Q: The target is 7-carboxy-7-deazaguanine synthase (QueE) from Hyperthermus butylicus: MSRSARRKTSALNTVLRVVEVFASIQGEGPFTGTYSVFVRLAGCNLRCPFCDTRYAWSLEAGKPLGVEELVEEIARYEPSLVVITGGEPLLQRHPLNSLVEGLESLGLRVQLETNGILPAPARDEQLWRVYHVVSPKDVPVRVPGAKLHPSWVDYARATGRAWFKFLVANEQHVREVAEYVAKLGIPRSRVYIMPLTPEKLDMKELLELHSRIASLAVKWRLNFSPRLHLLVQLP

The starting design is a 99-residue minibinder: SEFLRLAKIYQRAAERALRKGDYEKAVYYLYLVAELALEKGDLELAIEYLEKAAEIAQRANLRELEARVYQLLARVYEALGDKEKAEEYRRKAEEIREG

Predicted complex (target, then binder):
């Protein structure tokens, strides 16, 4: 048997640029309320004016960590979910696939957060098998250069492992989201609207914003995403 | 009213962003106040906040946001029935995106 027939996983020898690793509650989207470890990867292909994680924009903001070391660190938290976020995690796609391989070998459930500009996973990627929450930034918030890659709709349809989450501030935004997802053929059951939430709101302001957007979600028959971690004062 | 309370949330957020020198956030939040005003039909209030947003965007060289502010101003003036100003602001937005 030749040595070329043995596949040597690169997961143990690759490096990710990591801004932070921490435990918290997944406060947004379909997995809201889940005890999670967050892995924030450095680098972003957008400069959203409302971004509250600008410290992750530069690839240089991340420390280089070996994938094996990172898997061990994450596992010590005993998470119910590993949330990979950033910046834009798919900018580090190759080592990210290695991280996913390591986490899945331990039976850990993984969710990716992405702005959807880069293509959805191919069938031969480890990322194919994880959950994805895709947050397009072209509608309604209209960030320049933020066009959703059409493969995400195909991926969601083929796998059932992708959901679409939209920041909204008013009913016109919700109308635009409804029109956008209908045009793309995304079923309402896969769509979340979430309050576009400024930093440093007091609890009364935060609840009022949540109440308005939740009411619009009901009116428009869309799913509502809270920012639960803000409501309960967790990172 | 609920509209006024939501508008004040974004207005105060814009003020905080201005104090920190975060002009991108400030312009974006003022834009959101104007969208809420337009949704309620308060065209005069929408113009007030959009003109403030445009001034900040121009001085801070925020070209993409400036163009977006002009596009909304055009929509507000169209709703007001001022076709000349609506066309003027559409041209301003296009000039930024073409230049």
């Amino acid at each position: 048997m030749s040595r070329s027939a043995r596949r040597k996983t690169s997961a143990l020898n690759t490096v990710l640029r990591v801004v932070e690793v921490f435990a918290s509650i997944q406060g947004e989207g379909p997995f809201t309320g889940t005890y999670s470890v967050f892995v924030r990867l450095a680098g972003c292909n957008l400069r959203c004016p409302f971004c509250d994680t600008r410290y992750a924009w530069s690839l240089e903001a991340g420390k280089p960590l070996g994938v094996e070391e990172l898997v061990e660190e994450i596992a010590r938290y005993e998470p119910s979910l590993v949330v990979i976020t950033g910046g834009e995690p798919l900018l580090q796609r190759h080592p990210l696939n290695s991280l996913v391989e390591g986490l899945e070998s331990l039976g850990l459930r993984v969710q990716l957060e992405t702005n959807g500009i880069l293509p959805a996973p191919a069938r031969d990627e480890q990322l194919w098998r994880v959950y994805h929450v895709v947050s397009p930034k072209d509608v309604p918030v209209r960030v320049p250069g933020a066009k959703l890659h059409p493969s995400w709709v195909d991926y969601a349809r083929a796998t059932g492992r992708a959901w679409f989450k939209f920041l909204v501030a008013n009913e016109q935004h919700v109308r635009e989201v409804a029109e956008y997802v209908a045009k793309l053929g995304i079923p309402r059951s896969r769509v979340y609207i979430m309050p576009l939430t400024p930093e440093k709101l007091d609890m009364k302001e935060l609840l009022e914003l949540h109440s308005r957007i939740a009411s619009l979600a009901v009116k428009w028959r869309l799913n509502f995403s809270p920012r639960l971690h803000l409501l309960v004062q967790l990172p | 009213s609920e509209f006024l309370r939501l508008a004040k949330i974004y207005q105060r957020a814009a003020e905080r962003a201005l104090r920190k020198g975060d002009y991108e956030k400030a312009v974006y939040y003022l834009y959101l106040v104007a969208e809420l005003a337009l949704e309620k039909g308060d065209l005069e209030l929408a113009i007030e906040y959009l003109e403030k947003a445009a001034e900040i965007a121009q001085r801070a060289n925020l070209r993409e946001l400036e163009a977006r502010v002009y596009q909304l101003l055009a929509r507000v003036y169209e709703a007001l029935g001022d076709k000349e100003k609506a066309e003027e602001y559409r041209r301003k937005a296009e000039e930024i995106r073409e230049g």

Where do they meet?

A: The binder's first helix lies against a target helix bearing Glu205, Glu208, Leu209 and Arg212, and the loop around Pro198. Its second helix spans target residues Pro49, Phe50, Arg54, Leu196 and the stretch from Ala169 to His173. Its fourth reaches the target loop from Val141 to Pro144. Every structure and outcome here comes from computation, not experiment.

Q: Round one changes binder Lys25 to Trp and Tyr29 to Asp. What happens?

A: It scores far below the starting design, which remains the baseline. In the second helix, Lys25 forms a salt bridge with target Glu199 and rests against Phe50 and Arg54, while binder Tyr29 covers target Pro198. The variant cannot be placed reliably, so its contacts are unknown. Losing both a charge pair and an aromatic surface is a plausible cause, but neither mutation can be blamed alone.

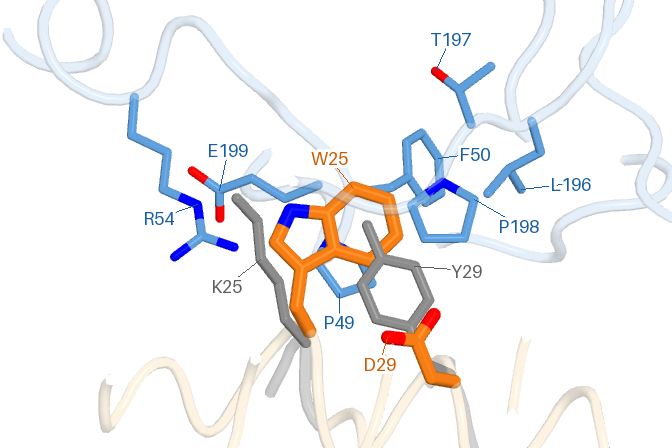
Binder Lys25 to Trp and Tyr29 to Asp, with old side chains gray, new ones orange, and target residues including Phe50, Arg54, Pro198 and Glu199 blue. Throughout, dashed lines are the polar contacts of just the one model drawn; the description keeps to bonds found in a majority of the models.

Q: What about binder Gln71 to Asp?

A: That scores level with the baseline and is not kept. Neither side chain at this fourth-helix position makes lasting contact with the target.

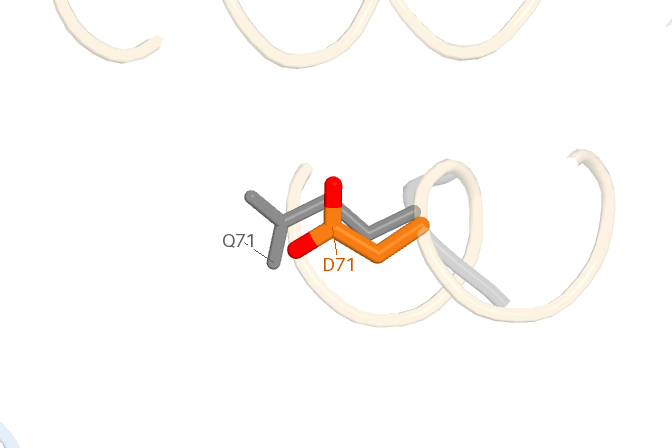
Binder Gln71 to Asp, with no target residue near enough to draw.

Q: And binder Ala67 to Glu together with Gln71 to Glu?

A: The pair scores slightly above the baseline and replaces it. Both mutations add negative charge to the fourth helix, but neither position engages the target before or after, so contacts do not explain the small gain.

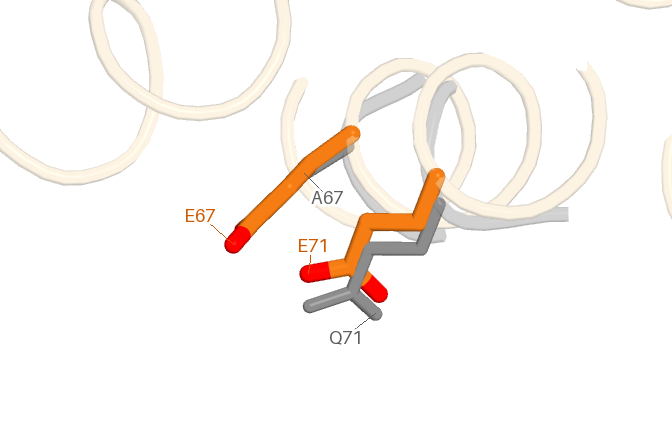
Binder Ala67 to Glu and Gln71 to Glu, with no target residue in drawing range.

Q: Round four takes binder Val27 to Ile, Leu38 to Glu and Glu67 back to Ala. How does it fare?

A: It falls below the baseline and is dropped. None of these positions holds the target steadily in either form. Elsewhere, binder Ile9 leaves target Glu208, binder Glu24 leaves target Pro49, and binder Arg68 loses its hydrogen bond to the backbone of target Val141. The effect may be indirect, and cannot be traced to one mutation.

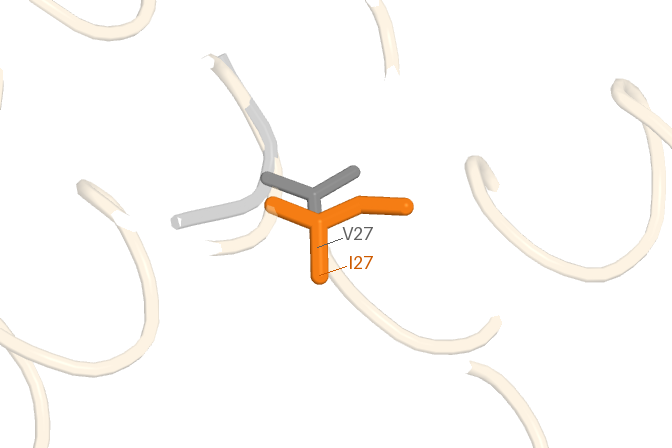
Binder Val27 to Ile, with no target residue close enough to show.

Q: Suppose binder Glu35 goes to Asp, again with Glu67 to Ala?

A: The design scores below the baseline, so neither mutation stays. From the second helix, Asp35 hydrogen-bonds to target Asn170 and His173 just as Glu35 does, and binder Leu36 even gains contact with target Asn170. Position 67 remains off the interface. The shorter acid might make those bonds with poorer geometry, but the contacts reveal no clear cause.

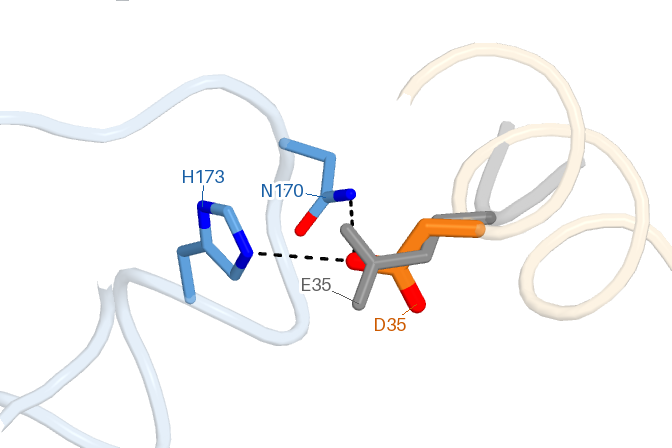
Binder Glu35 to Asp beside target Asn170 and His173.

Q: What comes of binder Glu24 to Asp with Glu67 to Ala?

A: This scores above the baseline, and both mutations are carried forward alongside Glu71. At the start of the second helix, Glu24 lies against target Pro49. Asp24 keeps that contact and adds a salt bridge to target Arg54, which gives up its bridge to binder Asp22. Binder Leu36 also settles against target Asn170. Being one carbon shorter, Asp may position its charge better for the arginine, though this round does not isolate it.

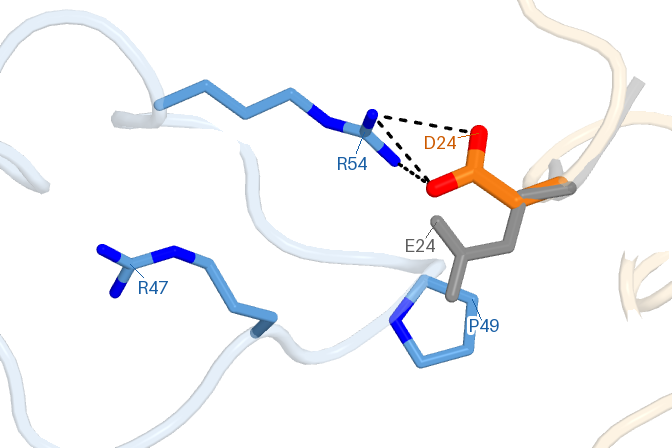
Binder Glu24 to Asp near target Arg47, Pro49 and Arg54.

Q: Round seven returns binder Asp24 to Glu and changes Glu64 to Asp. Where does that land?

A: Slightly below the baseline, which stands. Glu24 still touches target Pro49, but the bridge to target Arg54 passes back to binder Asp22. In the fourth helix, Asp64 meets target Pro144 as Glu64 does, while binder Leu65 loses target Pro49. Binder Glu39 gains contact with target Glu171. The result fits a preference for Asp24, although position 64 may contribute.

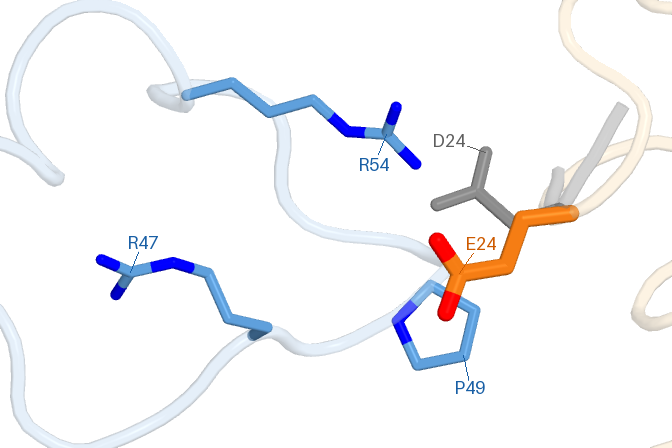
Binder Asp24 to Glu with target Arg47, Pro49 and Arg54.

Q: And binder Asp24 to Glu with Arg68 to Tyr?

A: It scores slightly below the baseline and is set aside. Glu24 only grazes target Arg47 and Pro49, while target Arg54 switches to binder Asp22 and loses its packing with binder Lys25. In the fourth helix, Arg68 hydrogen-bonds to the backbone of target Val141 and Arg142. Tyr68 keeps the bond and the packing at Arg142 but not the bond to Val141. Either mutation could account for the dip.

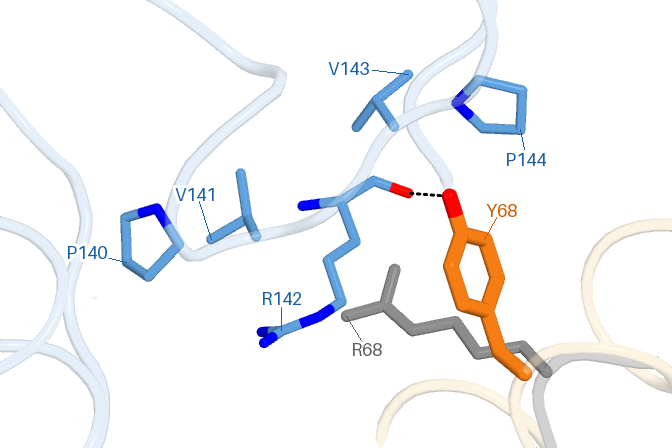
Binder Arg68 to Tyr beside the target loop from Pro140 to Pro144.

Q: How about binder Leu6 to Met, Asp24 to Glu and Arg75 to Lys?

A: The combination scores about even with the baseline and is not adopted. Like Leu6, Met6 sits against target Leu209 and Arg212. Along the same first helix, binder Phe3 gains target Arg212, and binder Ile9 and Tyr10 gain target Leu209. Meanwhile Glu24 lacks the bridge to target Arg54, binder Leu36 and Leu65 lose their target contacts, and position 75 stays clear. Gains and losses may cancel.

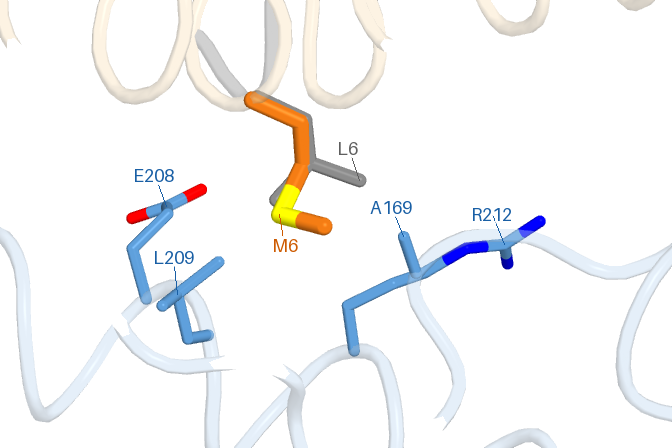
Binder Leu6 to Met among target Ala169, Glu208, Leu209 and Arg212.

Q: Round ten pairs binder Asp24 to Glu with Tyr31 to Phe. What is the result?

A: It scores below the baseline and is discarded. Position 24 again loses its bridge to target Arg54, and binder Lys25, Glu35 and Leu36 lose packing against target Arg54, His173 and Asn170, respectively. Neither ring at position 31 steadily touches the target, so any role for the tyrosine hydroxyl is probably indirect.

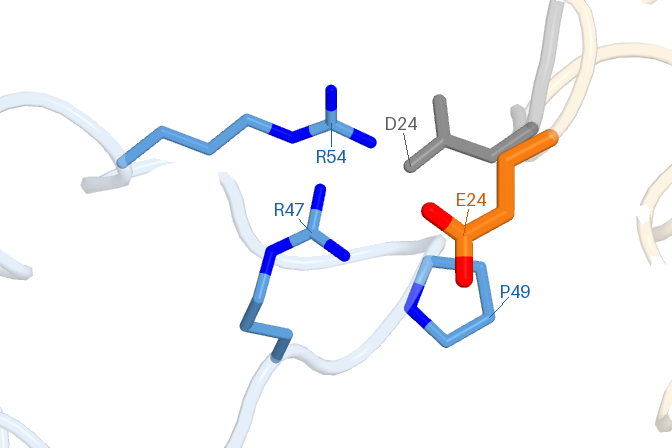
Binder Asp24 to Glu facing target Arg47, Pro49 and Arg54.

Q: What if binder Asp24 to Glu comes with Tyr29 to Phe instead?

A: That also scores below the baseline, which is unchanged. Phe29 covers target Pro198 as Tyr29 does, so the ring contact survives. However, position 24 loses the bridge to target Arg54, and binder Glu2, Leu36 and Leu65 lose packing against target Arg212, Asn170 and Pro49, respectively. The hydroxyl may matter, but its removal is not tested alone.

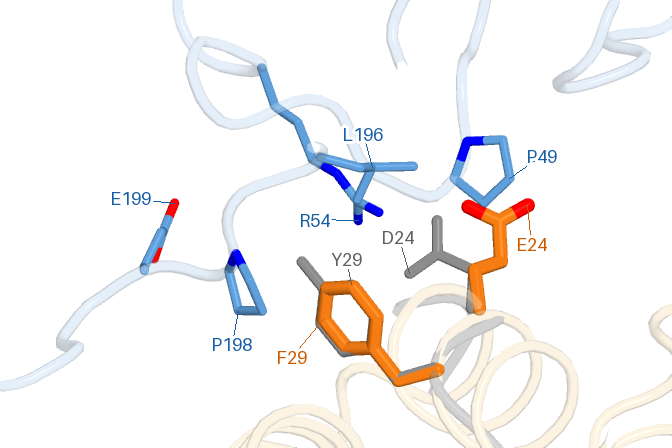
Binder Asp24 to Glu and Tyr29 to Phe near target Pro49, Arg54, Leu196, Pro198 and Glu199.

Q: Round twelve changes binder Leu18 to Lys, Arg68 to Leu and Glu71 to Asp. How does it compare?

A: It scores above the baseline, and all three mutations are kept. Leu68 gives up arginine's hydrogen bonds to the target backbone but still leans on target Arg142. That arginine now forms a salt bridge with binder Glu35, though it also lies near the like charge of binder Arg75. Binder Glu39 gains packing against target Glu171.

Removing the positive charge at position 68 may free target Arg142 to pair with the acid. Positions 18 and 71 have no stable target contact before or after, but the credit belongs to the set.

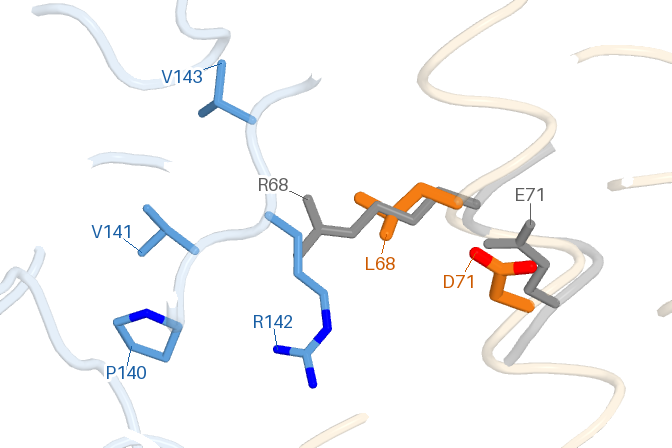
Binder Arg68 to Leu and Glu71 to Asp beside target Pro140, Val141, Arg142 and Val143.

Q: What about binder Lys8 to Glu, Glu15 to Lys and Lys18 back to Leu?

A: The design scores on a par with the baseline, which stays. These first-helix positions do not engage the target in either version. This hints that Lys18 is not the main source of the previous gain.

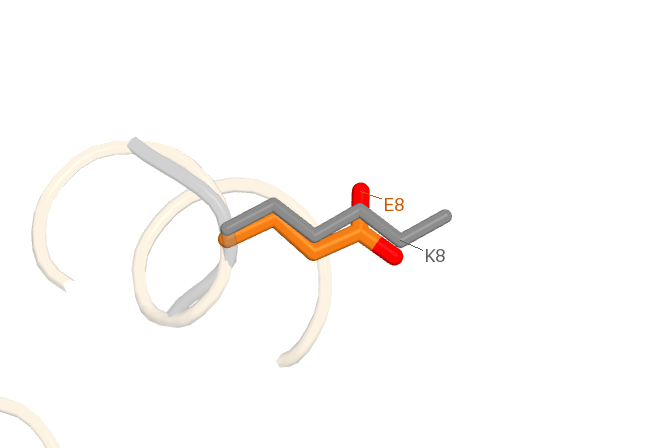
Binder Lys8 to Glu, with no target residue near enough to appear.

Q: And binder Phe3 to Met, Leu6 to Ile and Leu38 to Glu?

A: There is no appreciable change, and the baseline holds. Ile6 keeps leucine's contacts with target Leu209 and Arg212 and adds Glu208. Met3 just brushes target Arg212, where Phe3 has no steady contact, and position 38 stays off the interface. Binder Ile9 and Tyr10 also reach target Leu209, so extra contacts do not necessarily improve predicted binding.

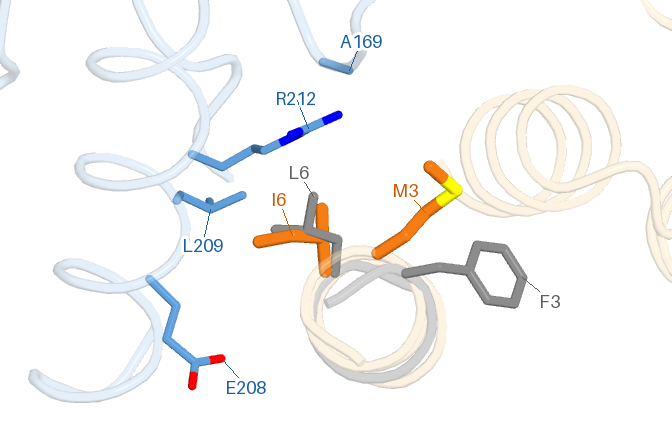
Binder Leu6 to Ile and Phe3 to Met with target Ala169, Glu208, Leu209 and Arg212.

Q: How does binder Leu38 to Glu do with Leu65 to Met?

A: It scores about the same as the baseline and is not retained. Met65 rests on target Pro49 as Leu65 does, suggesting that either nonpolar chain serves. Glu38 comes within reach of target Gln172, but only marginally.

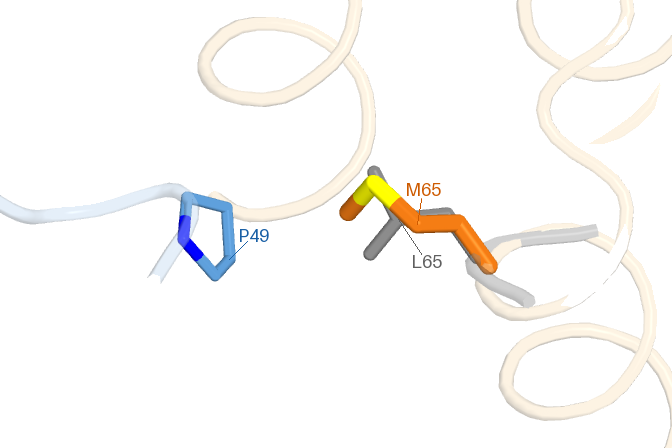
Binder Leu65 to Met next to target Pro49.

Q: Which design comes out best overall?

A: The one from round twelve, which scores far above the start and has a confidently predicted interface. Its net mutations are Leu18 to Lys, Glu24 to Asp, Arg68 to Leu and Gln71 to Asp: SEFLRLAKIYQRAAERAKRKGDYDKAVYYLYLVAELALEKGDLELAIEYLEKAAEIAQRANLRELEALVYDLLARVYEALGDKEKAEEYRRKAEEIREG

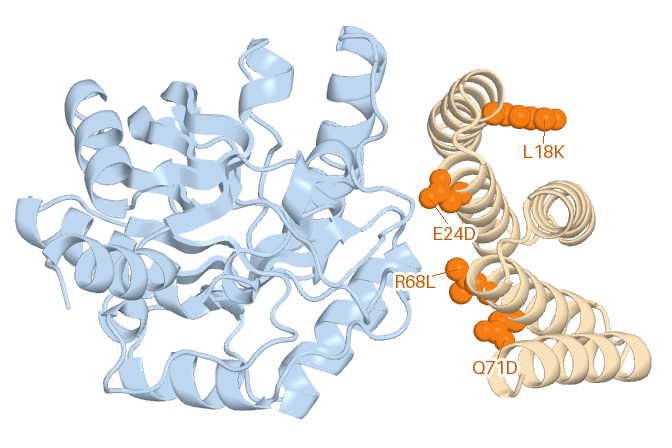
The whole final complex, target pale blue and binder pale orange, with side chains that differ from the start as orange spheres.

Q: So what does this target want from a binder?

A: The predictions favor acids placed to meet the target's loop arginines: binder Asp24 for target Arg54, and binder Glu35 for target Arg142, Asn170 and His173. The best design has nonpolar Leu68 beside target Arg142, although that mutation is never isolated.

They also favor covering the target's nonpolar patches. Binder Tyr10 and Tyr29 lie on target Pro198, binder Tyr28 on target Pro49 and Phe50, and binder Leu32 on target Ala169 and Leu196. Leu, Ile or Met appears acceptable at binder position 6, and Leu or Met at 65. Binder Glu2, Arg5, Arg12 and Lys25 supply salt bridges to target Arg212, Glu208, Glu205 and Glu199, respectively, though most of these are never varied.

Above all, the predictions argue against combining Trp25 with Asp29 in the binder. Designs carrying Asp35, Phe29 or Phe31 also fall behind, always alongside another mutation, and returning to Glu24 never comes out ahead.